# Tuning a nanobody against a bacterial endonuclease

The target is a bacterial endonuclease: MYTVYALYNTKHQKIYVGQTQDLSARLQMHRDKVFKGYTSKFDGDWIVIYSEPAKTRSEALKREKALKSYRGREFIKQQIPL

The starting nanobody binder, numbered sequentially along its chain: QVQLVESGGGLVQAGGSLRLSCAASGFTLSIASVRWYRQAPGKEREWVAAIISLVDITYYADSVKGRFTISRDNAKNTVYLQMNSLKPEDTAVYYCNVVVNPSLSPPPQYWGQGTQVTVSA

Co-folded model of the target and the binder:
């Protein structure tokens, strides 16, 4: 099973969308800045603001892409707890 | 179709406790993030707490950390806000809120009618 998730950087007001089979492990990698990707470019805390399940990798990738679209980003912005 | 109903508010002395309920109908709460807001007379509505969809990750405003706990009971399709060590400044109407279904534009938001919490000195 996959999880499609969104992170929010409270310092820089940035949104990251990703997918994983192990959300806890993936969040630790983001905190430790193991990835040299987008989330490592910004200091401050990345908090989880959204998650949804996906049964297959193909479904997870489709949902990730949809959440990165204009409509998807608008939905994710409304999940920010501020 | 989609409805949120808050309950559990009331009058309580400072230092007391209340548990608010947000009961949902017309959709399954476990797939939605639920947020609590409050609004005191003459003030802007402020965010209080959130519980994230699917997972048990919770967030709290600084003013309520350590005193309030948000939780979800999927069997009852209900989210709770346990409020301990209440202060007069917690006096407000408390609202729950969800945003569901990102395929719609604009994304629909749903609010309950609110439940009054009054904390006397």
């Amino acid at each position: 099973m996959y999880t499609v998730y969104a992170l929010y950087n409270t310092k820089h007001q940035k949104i990251y969308v990703g997918q994983t089979q192990d959300l806890s492990a993936r969040l630790q990698m983001h905190r430790d800045k193991v990835f040299k990707g987008y989330t490592s470019k910004f200091d401050g805390d990345w908090i989880v603001i959204y998650s949804e399940p996906a049964k297959t990798r193909s479904e997870a990738l489709k949902r990730e892409k949809a959440l990165k679209s204009y409509r998807g980003r608008e939905f994710i912005k409304q999940q920010i707890p501020l | 179709q989609v409805q949120l109903v808050e309950s559990g508010g009331g009058l309580v002395q400072a230092g007391g406790s209340l548990r608010l309920s947000c009961a949902a109908s017309g959709f399954t709460l476990s797939i939605a993030s639920v947020r609590w807001y409050r609004q005191a007379p003459g003030k802007e509505r402020e965010w209080v707490a959130a519980i994230i969809s699917l997972v048990d990750i919770t967030y709290y405003a600084d003013s309520v950390k350590g005193r309030f706990t948000i939780s979800r009971d999927n069997a009852k399709n209900t989210v709770y806000l346990q409020m301990n060590s209440l202060k007069p400044e917690d006096t407000a109407v408390y609202y729950c809120n969800v945003v569901v279904n990102p395929s719609l534009s604009p994304p629909p938001q749903y609010w309950g009618q609110g439940t009054q919490v009054t904390v006397s000195a």

All structures and binding effects here come from computation, not from experiment.

## The target's strand edge and neighbouring helix

Problem: Binder Ser33 in CDR1 grazes target Ile49 and Gln79, while Pro106 in CDR3 has no steady contact. What does p.Ser33Asn/p.Pro106Ala do?

Solution: Predicted affinity is about unchanged, so the starting design remains the template, the best design so far. Asn33 rests against target Tyr50, but binder Ser53 loses its hydrogen bonds to target Ser51, perhaps cancelling any gain.

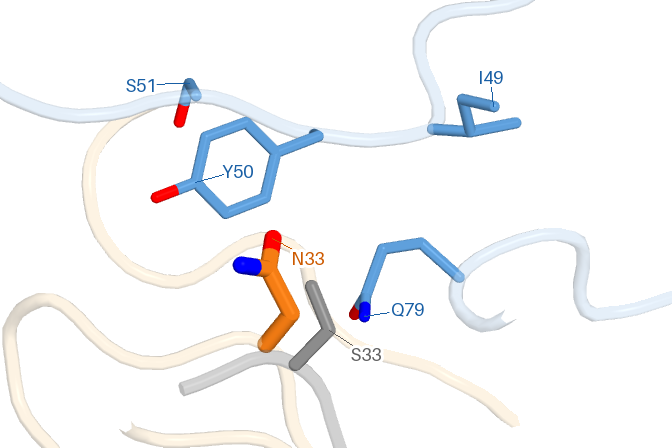
The p.Ser33Asn mutation (old side chain gray, new orange) near target Ile49, Tyr50, Ser51 and Gln79 (blue). Throughout, dashed lines are the polar contacts of just the one model drawn; the text counts only contacts that most of the models share.

Problem: In CDR3, Val99 lies against target Phe75 and Gln78, and Pro107 against Phe75. How does p.Val99His/p.Pro107Leu fare?

Solution: It comes out level in the prediction and is set aside. His99 hydrogen-bonds to target Gln79, and binder Asn101 to target Glu52 and Arg63. Both mutated positions leave Phe75, so polar gains may merely offset lost packing.

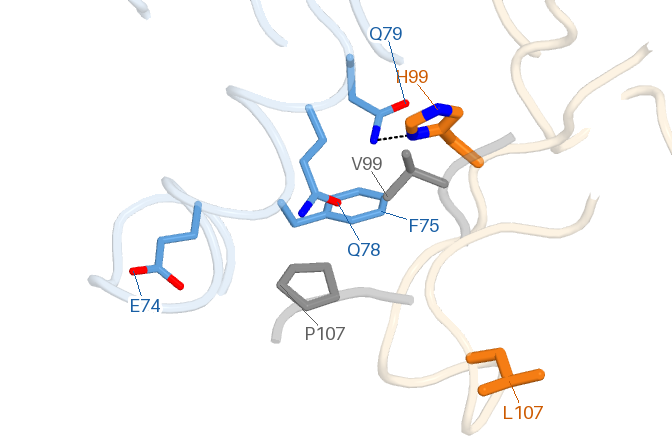
The p.Val99His/p.Pro107Leu mutations beside target Phe75, Gln78 and Gln79.

Problem: Binder Ser33 lightly touches target Ile49 and Gln79, and Asp56 in CDR2 has no steady partner. What follows from p.Ser33Asn/p.Asp56Gly?

Solution: Predicted affinity increases, and this variant becomes the template. Asn33, whose amide can donate and accept hydrogen bonds, now bonds to target Gln79 and the Ile49 backbone. Since the earlier Asn33 variant brought no gain, flexible Gly56 may help it settle, though neither mutation is tested alone.

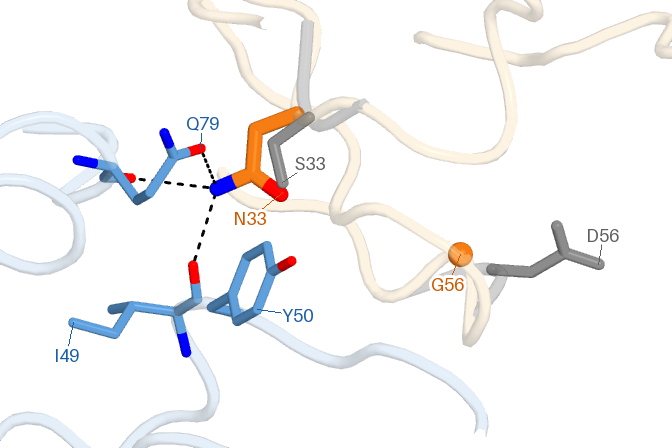
The p.Ser33Asn/p.Asp56Gly mutations with target Ile49, Tyr50 and Gln79.

## The rim, from target Pro53 to Phe75

Problem: Leu54 in CDR2 covers target Ser51, Glu52 and Pro53, while Ser105 in CDR3 touches target Arg71. What does p.Leu54Val/p.Ser105Val bring?

Solution: The variant comes out behind in the prediction. Val105 meets target Ala66 and Arg71, but Val54 only brushes the strands. The binder shifts, and its Asn33 trades target Ile49 and Gln79 for Tyr50 and Ser51. Valine is probably too short to replace Leu54.

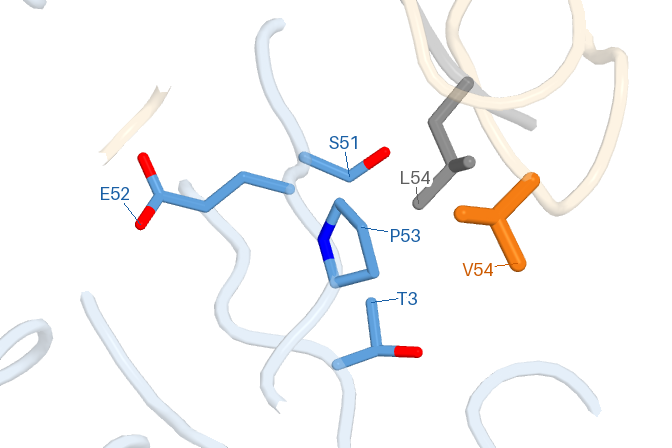
The p.Leu54Val mutation near target Thr3, Ser51, Glu52 and Pro53.

Problem: Ile31 in CDR1 makes no steady contact, and binder Ser105 leans on target Arg71. Does p.Ile31Asp/p.Ser105Ala matter?

Solution: Predicted affinity holds about steady, and the template stays. Ala105 gives up Arg71 while binder Pro107 picks up target Gln78, suggesting that the Arg71 contact is replaceable.

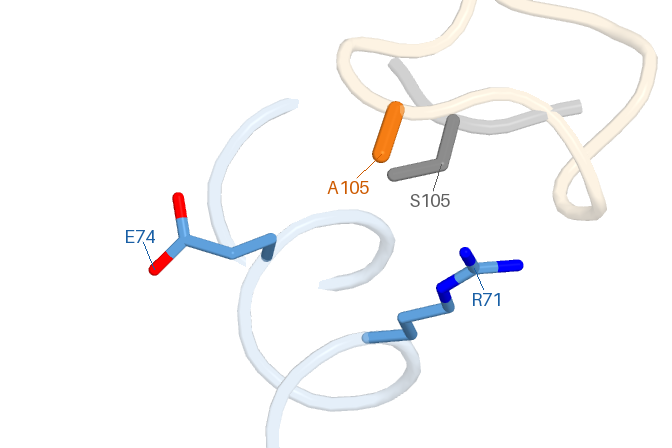
The p.Ser105Ala mutation beside target Arg71 and Glu74.

Problem: Binder Ile31, Ala32 and Asn101 lack steady contacts, while Pro107 sits on target Phe75. What happens with p.Ile31Asp/p.Ala32Asn/p.Asn101Gly/p.Pro107Ile?

Solution: This variant comes out ahead in the prediction, and all four mutations enter the template. Ile107 reaches target Phe75 and Gln78, Gly101 grazes Phe75, and the backbone of binder Val99 bonds to target Gln79. Asp31 and Asn32 find no steady partner. A better-seated CDR3 is plausible, but the credit cannot be divided.

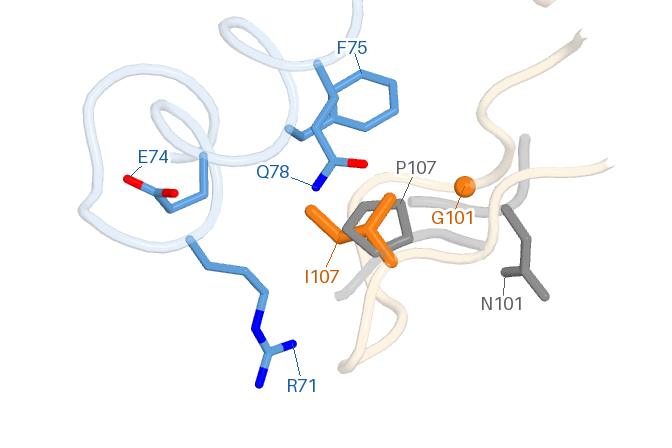
The p.Asn101Gly/p.Pro107Ile mutations near target Arg71, Phe75 and Gln78.

## The hydrophobic strand, target Ile47 to Tyr50

Problem: Ile57 in CDR2 contacts target Val48, and binder Gly101 skims target Phe75. How does p.Ile57Tyr/p.Gly101Leu compare?

Solution: Predicted affinity decreases. Tyr57 keeps Val48 and adds target Leu27, and Leu101 packs against Phe75, so the contacts do not readily explain the result. Touching more of the target need not mean fitting it better.

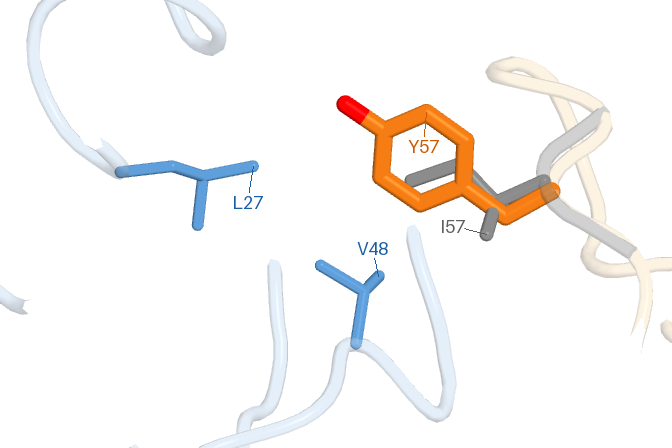
The p.Ile57Tyr mutation beside target Leu27 and Val48.

Problem: Ile52 in CDR2 rests on target Ile49 and Tyr50. Binder Val99 contacts target Phe75, Gln78 and Gln79, while Gly101 and Pro102 graze Phe75, the proline also brushing target Arg63. What does p.Ile52Thr/p.Val99Ser/p.Gly101Tyr/p.Pro102Met do?

Solution: It falls far behind in the prediction, with no reliable placement on the target. Making two hydrophobic contact residues polar is a possible cause, but four simultaneous mutations leave that open.

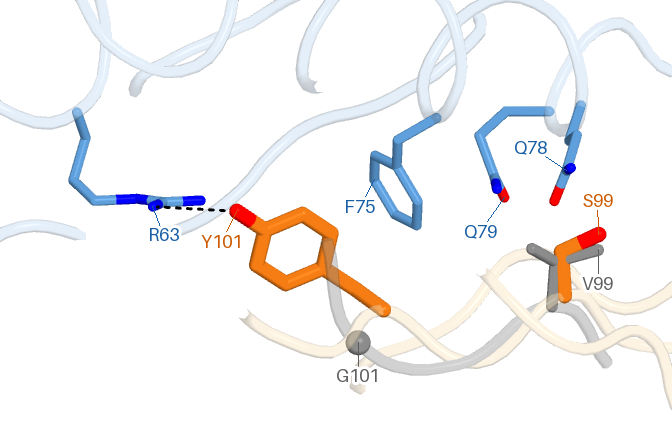
The p.Val99Ser/p.Gly101Tyr mutations with target Arg63, Phe75, Gln78 and Gln79.

Problem: Binder Ile52 lies on target Ile49 and Tyr50. Nearby Val55 touches target Leu23 and Ser51, bonding to the latter through its backbone. What about p.Ile52Tyr/p.Val55Asn?

Solution: Predicted affinity decreases sharply, and the modelled complex is too uncertain to read contacts from. Tyrosine may crowd the strand, and polar asparagine may be a poor partner for Leu23.

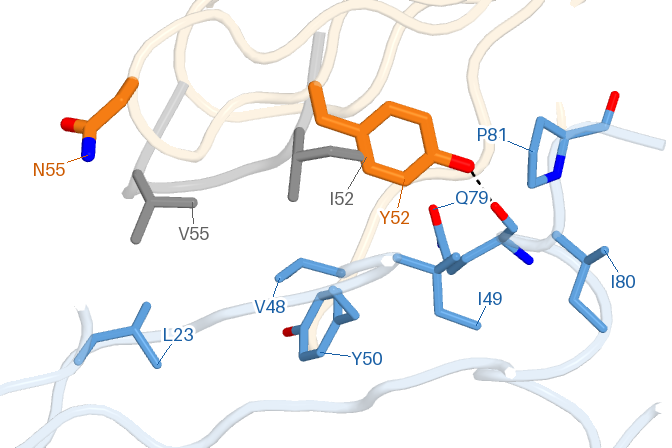
The p.Ile52Tyr/p.Val55Asn mutations near target Leu23, Ile49, Tyr50 and Gln79.

Problem: Binder Tyr59 in CDR2 touches target Ile47, Val48 and Pro81 and hydrogen-bonds to the Val48 backbone. Binder Ile57 also meets Val48, while Gly101 and Ser105 skim target Phe75 and Arg71, respectively. Where does p.Ile57Trp/p.Tyr59Phe/p.Gly101Asp/p.Ser105Gly land?

Solution: The prediction puts it behind the template. Trp57 adds target Leu27, Asp101 forms a salt bridge with target Arg63, and the Gly105 backbone bonds to Arg71. However, Phe59 lacks tyrosine's hydroxyl and loses Val48. That loss, or another bulky ring at binder position 57, may outweigh the gains.

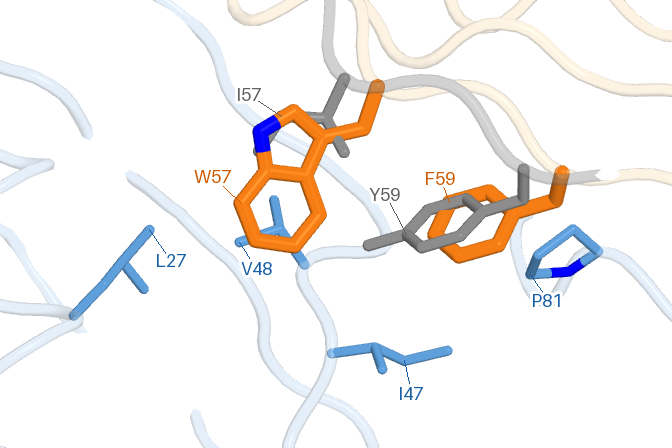
The p.Ile57Trp/p.Tyr59Phe mutations beside target Leu27, Ile47, Val48 and Pro81.

## The strand's end and target Arg63

Problem: Binder Leu54 spans target Ser51 to Pro53. In CDR3, Val100 grazes target Phe75, Gln109 grazes target Gln78, and Ser103 has no steady partner. What results from p.Leu54Gly/p.Val100Ser/p.Ser103Asp/p.Gln109Asp?

Solution: Predicted affinity decreases. Asp103 makes a salt bridge with target Arg63, but Gly54 hardly reaches Ser51, Ser100 stays marginal and Asp109 has no steady contact. As with valine, shortening binder position 54 probably sacrifices useful packing.

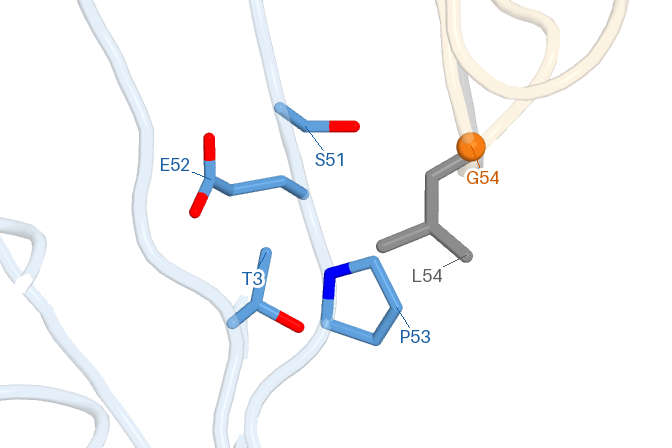
The p.Leu54Gly mutation near target Thr3, Ser51, Glu52 and Pro53.

Problem: Binder Val100 and Pro102 both brush target Phe75, and Pro102 also brushes target Arg63. How does p.Val100Asn/p.Pro102Leu fare?

Solution: It comes out far ahead in the prediction and becomes the template. The backbones of binder Gly101 and Leu102 now hydrogen-bond to Arg63, while Asn100 still only grazes Phe75. Hydrogen bonds to the target backbone from Gln79 to Pro81 are lost. Removing proline's rigid ring may let the loop turn toward the arginine, although Asn100 could contribute too.

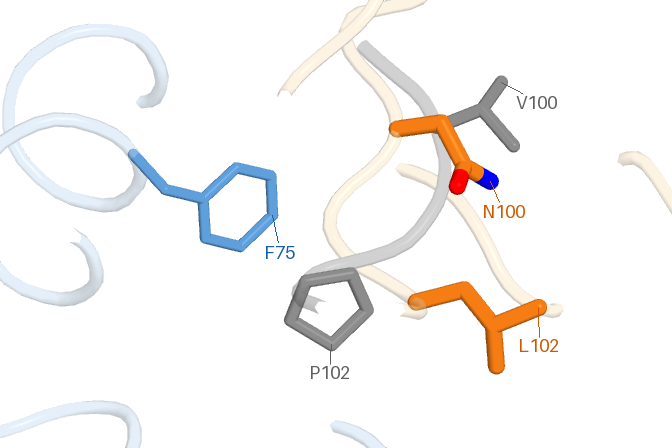
The p.Val100Asn/p.Pro102Leu mutations near target Phe75, with the previous binder superimposed on the new pose.

Problem: Binder Ile52, Leu54 and Tyr59 line the target strand from Ile47 to Pro53, and the Gly101 backbone bonds to target Arg63. What does p.Ile52His/p.Leu54Glu/p.Tyr59Asn/p.Gly101Trp do?

Solution: A large decrease in predicted affinity follows. His52 and Asn59 bond to the target Val48 backbone, and Trp101 lies against target Arg63, Leu67 and Phe75. Yet Glu54 and Asn59 lose their predecessors' packing, the binder shifts, and its Asn33 leaves target Ile49 and Gln79. Polar replacements seem poorly suited to this largely hydrophobic strand.

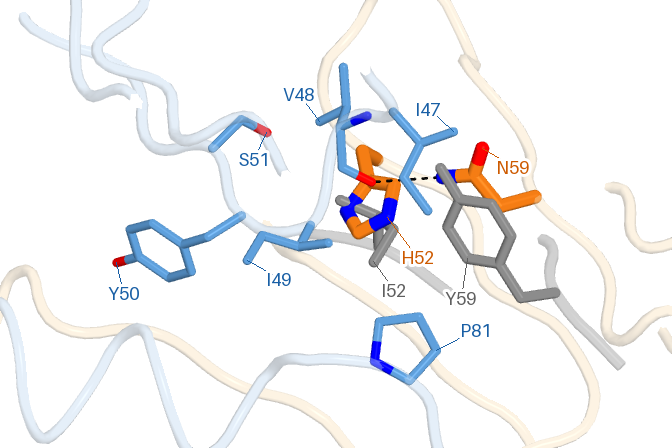
The p.Ile52His/p.Tyr59Asn mutations with target Ile47 to Ser51 and Pro81.

## Between the target strand and Gln79

Problem: Binder Tyr59 contacts target Ile47, Val48 and Pro81, and binder Val99 contacts target Phe75 and Gln78. What is the effect of p.Tyr59Lys/p.Val99Ile?

Solution: The variant ends up behind in the prediction. Ile99 keeps valine's partners, whereas Lys59 only skims Ile47 and Val48, without the hydrogen bond to the Val48 backbone. Losing tyrosine's ring and hydroxyl is the likelier cause.

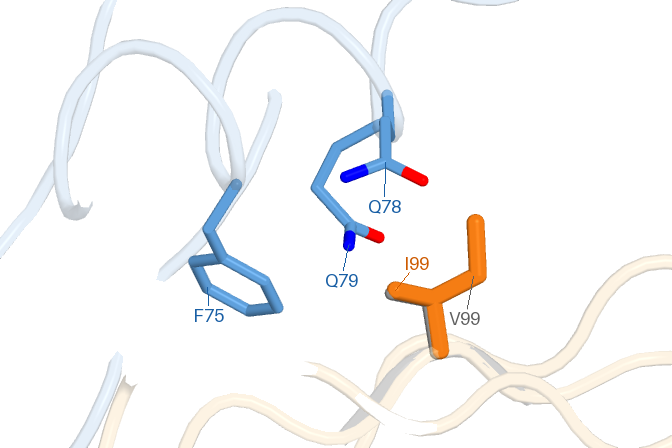
The p.Val99Ile mutation beside target Phe75, Gln78 and Gln79.

Problem: Binder Asn33 bridges target Ile49 and Gln79, Val55 meets target Leu23 and Ser51, Asp31 grazes target Tyr50, and Pro106 has no steady contact. What comes of p.Asp31Tyr/p.Asn33Phe/p.Val55Gln/p.Pro106Trp?

Solution: Predicted affinity decreases steeply, and no dependable binding arrangement emerges. Phenylalanine cannot make asparagine's side-chain hydrogen bonds, which may matter, but any of these larger residues could disturb the fit.

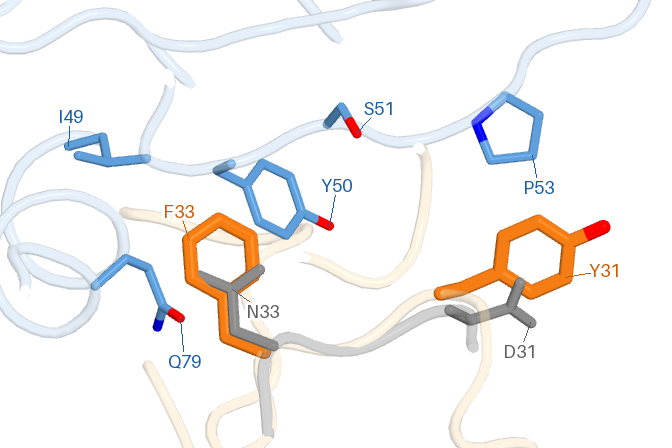
The p.Asp31Tyr/p.Asn33Phe mutations, superimposed on the earlier design's pose, near target Ile49, Tyr50, Pro53 and Gln79.

Problem: Binder Ile52 sits against target Ile49 and Tyr50, and binder Val99 against target Phe75 and Gln78. How does p.Ile52Tyr/p.Val99Ile compare?

Solution: The prediction leaves it far behind. Ile99 again preserves its contacts, but Tyr52 exchanges Tyr50 for target Gln79, and binder Val55 loses target Leu23 and its hydrogen bond to target Ser51. The ring probably pushes CDR2 out of place, consistent with the other Tyr52 variant.

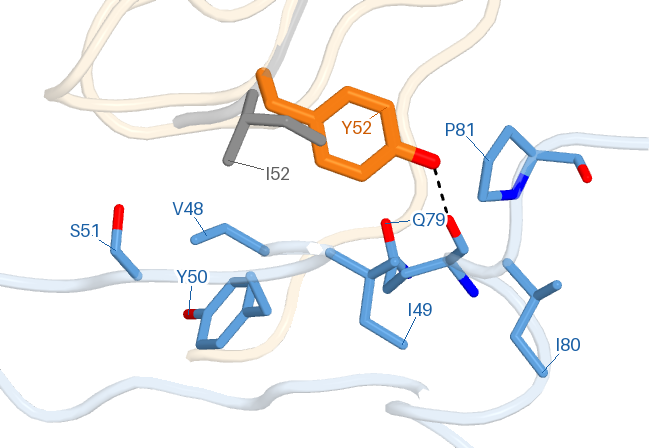
The p.Ile52Tyr mutation among target Ile49, Tyr50, Ser51 and Gln79.

## CDR2 beside target Ser51

Problem: Binder Leu54 covers target Ser51 to Pro53, and binder Ile57 touches target Val48. What does p.Leu54Phe/p.Ile57Leu change?

Solution: Predicted affinity stays about the same, so the template is kept. Phe54 retains leucine's partners and adds target Met1 and Thr3, while Leu57 still meets Val48. Binder position 54 seems to need a sizeable hydrophobic side chain, with leucine already sufficient.

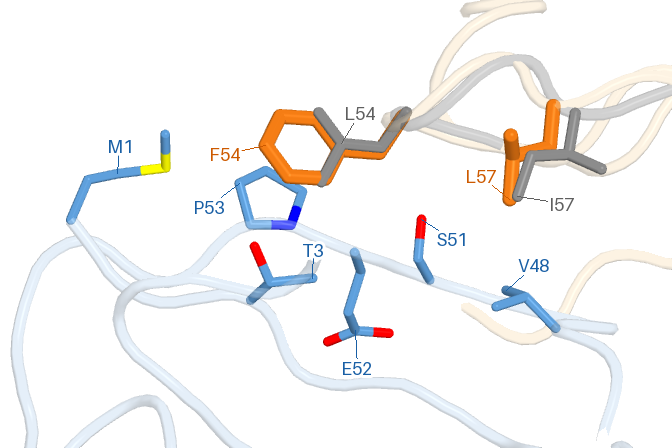
The p.Leu54Phe/p.Ile57Leu mutations near target Met1, Thr3, Val48 and Ser51 to Pro53.

Problem: Binder Ser53 hydrogen-bonds to target Ser51 through both backbone and side chain, and the Leu102 backbone bonds to target Arg63. What happens with p.Ser53Ala/p.Leu102Gly?

Solution: The prediction is roughly a tie, and the variant is not adopted. Ala53 and Gly102 keep their backbone bonds, although serine's side-chain bond disappears and binder Val55 leaves target Leu23. Both positions appear to work mainly through their backbones, so the earlier gain probably owes little to leucine's side chain.

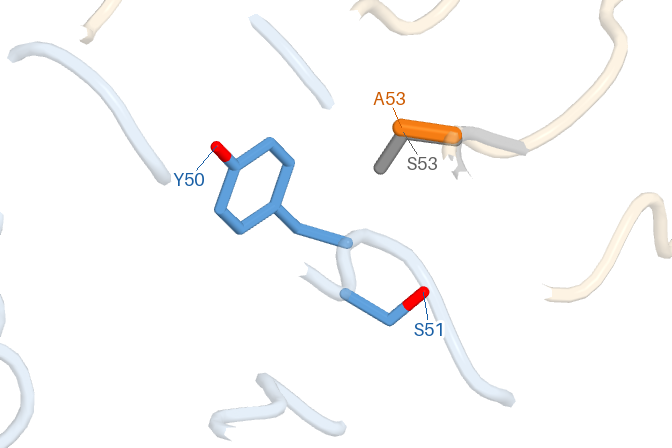
The p.Ser53Ala mutation beside target Tyr50 and Ser51.

## The whole interface

The best design overall is: QVQLVESGGGLVQAGGSLRLSCAASGFTLSDNNVRWYRQAPGKEREWVAAIISLVGITYYADSVKGRFTISRDNAKNTVYLQMNSLKPEDTAVYYCNVVNGLSLSPIPQYWGQGTQVTVSA

It carries p.Ile31Asp/p.Ala32Asn/p.Ser33Asn/p.Asp56Gly/p.Val100Asn/p.Asn101Gly/p.Pro102Leu/p.Pro107Ile. It comes out far ahead of the start in the prediction, with a confidently modelled interface.

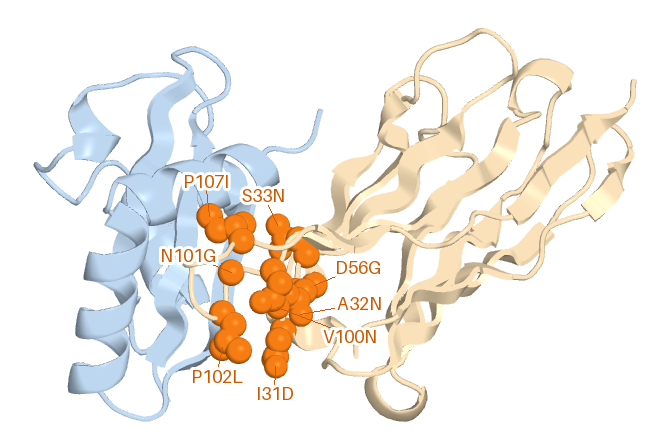
The final complex, with the target pale blue, the binder pale orange and side chains that differ from the start as orange spheres.

Along the target strand from Ile47 to Pro53, the predictions favor well-fitted hydrophobic side chains supported by hydrogen bonds to the backbone. In the binder, that means Ile52, leucine or phenylalanine at 54, Val55, isoleucine or leucine at 57, and Tyr59 with its hydroxyl. Binder Asn33, introduced alongside Gly56, links this strand to target Gln79.

Against the target's helices, they favor a CDR3 whose backbone at 101 and 102 reaches target Arg63, with glycine at 101 and leucine or glycine at 102. Hydrophobic binder Val99, Leu104 and Ile107 gather around target Phe75. Binder Arg35 bonds to the target Gln78 backbone, and framework Trp47 covers target Pro81 and Leu82, though these two, like Leu104, are never mutated.

The predictions disfavor variants with aromatic or polar residues at binder position 52, short or charged ones at 54, large rings at 57, or a replacement for Tyr59. These lessons are inferred from combined mutations, but they point the same way: preserve the fit along the strand, because extra contacts elsewhere, even salt bridges to target Arg63, are not predicted to make up for losing it.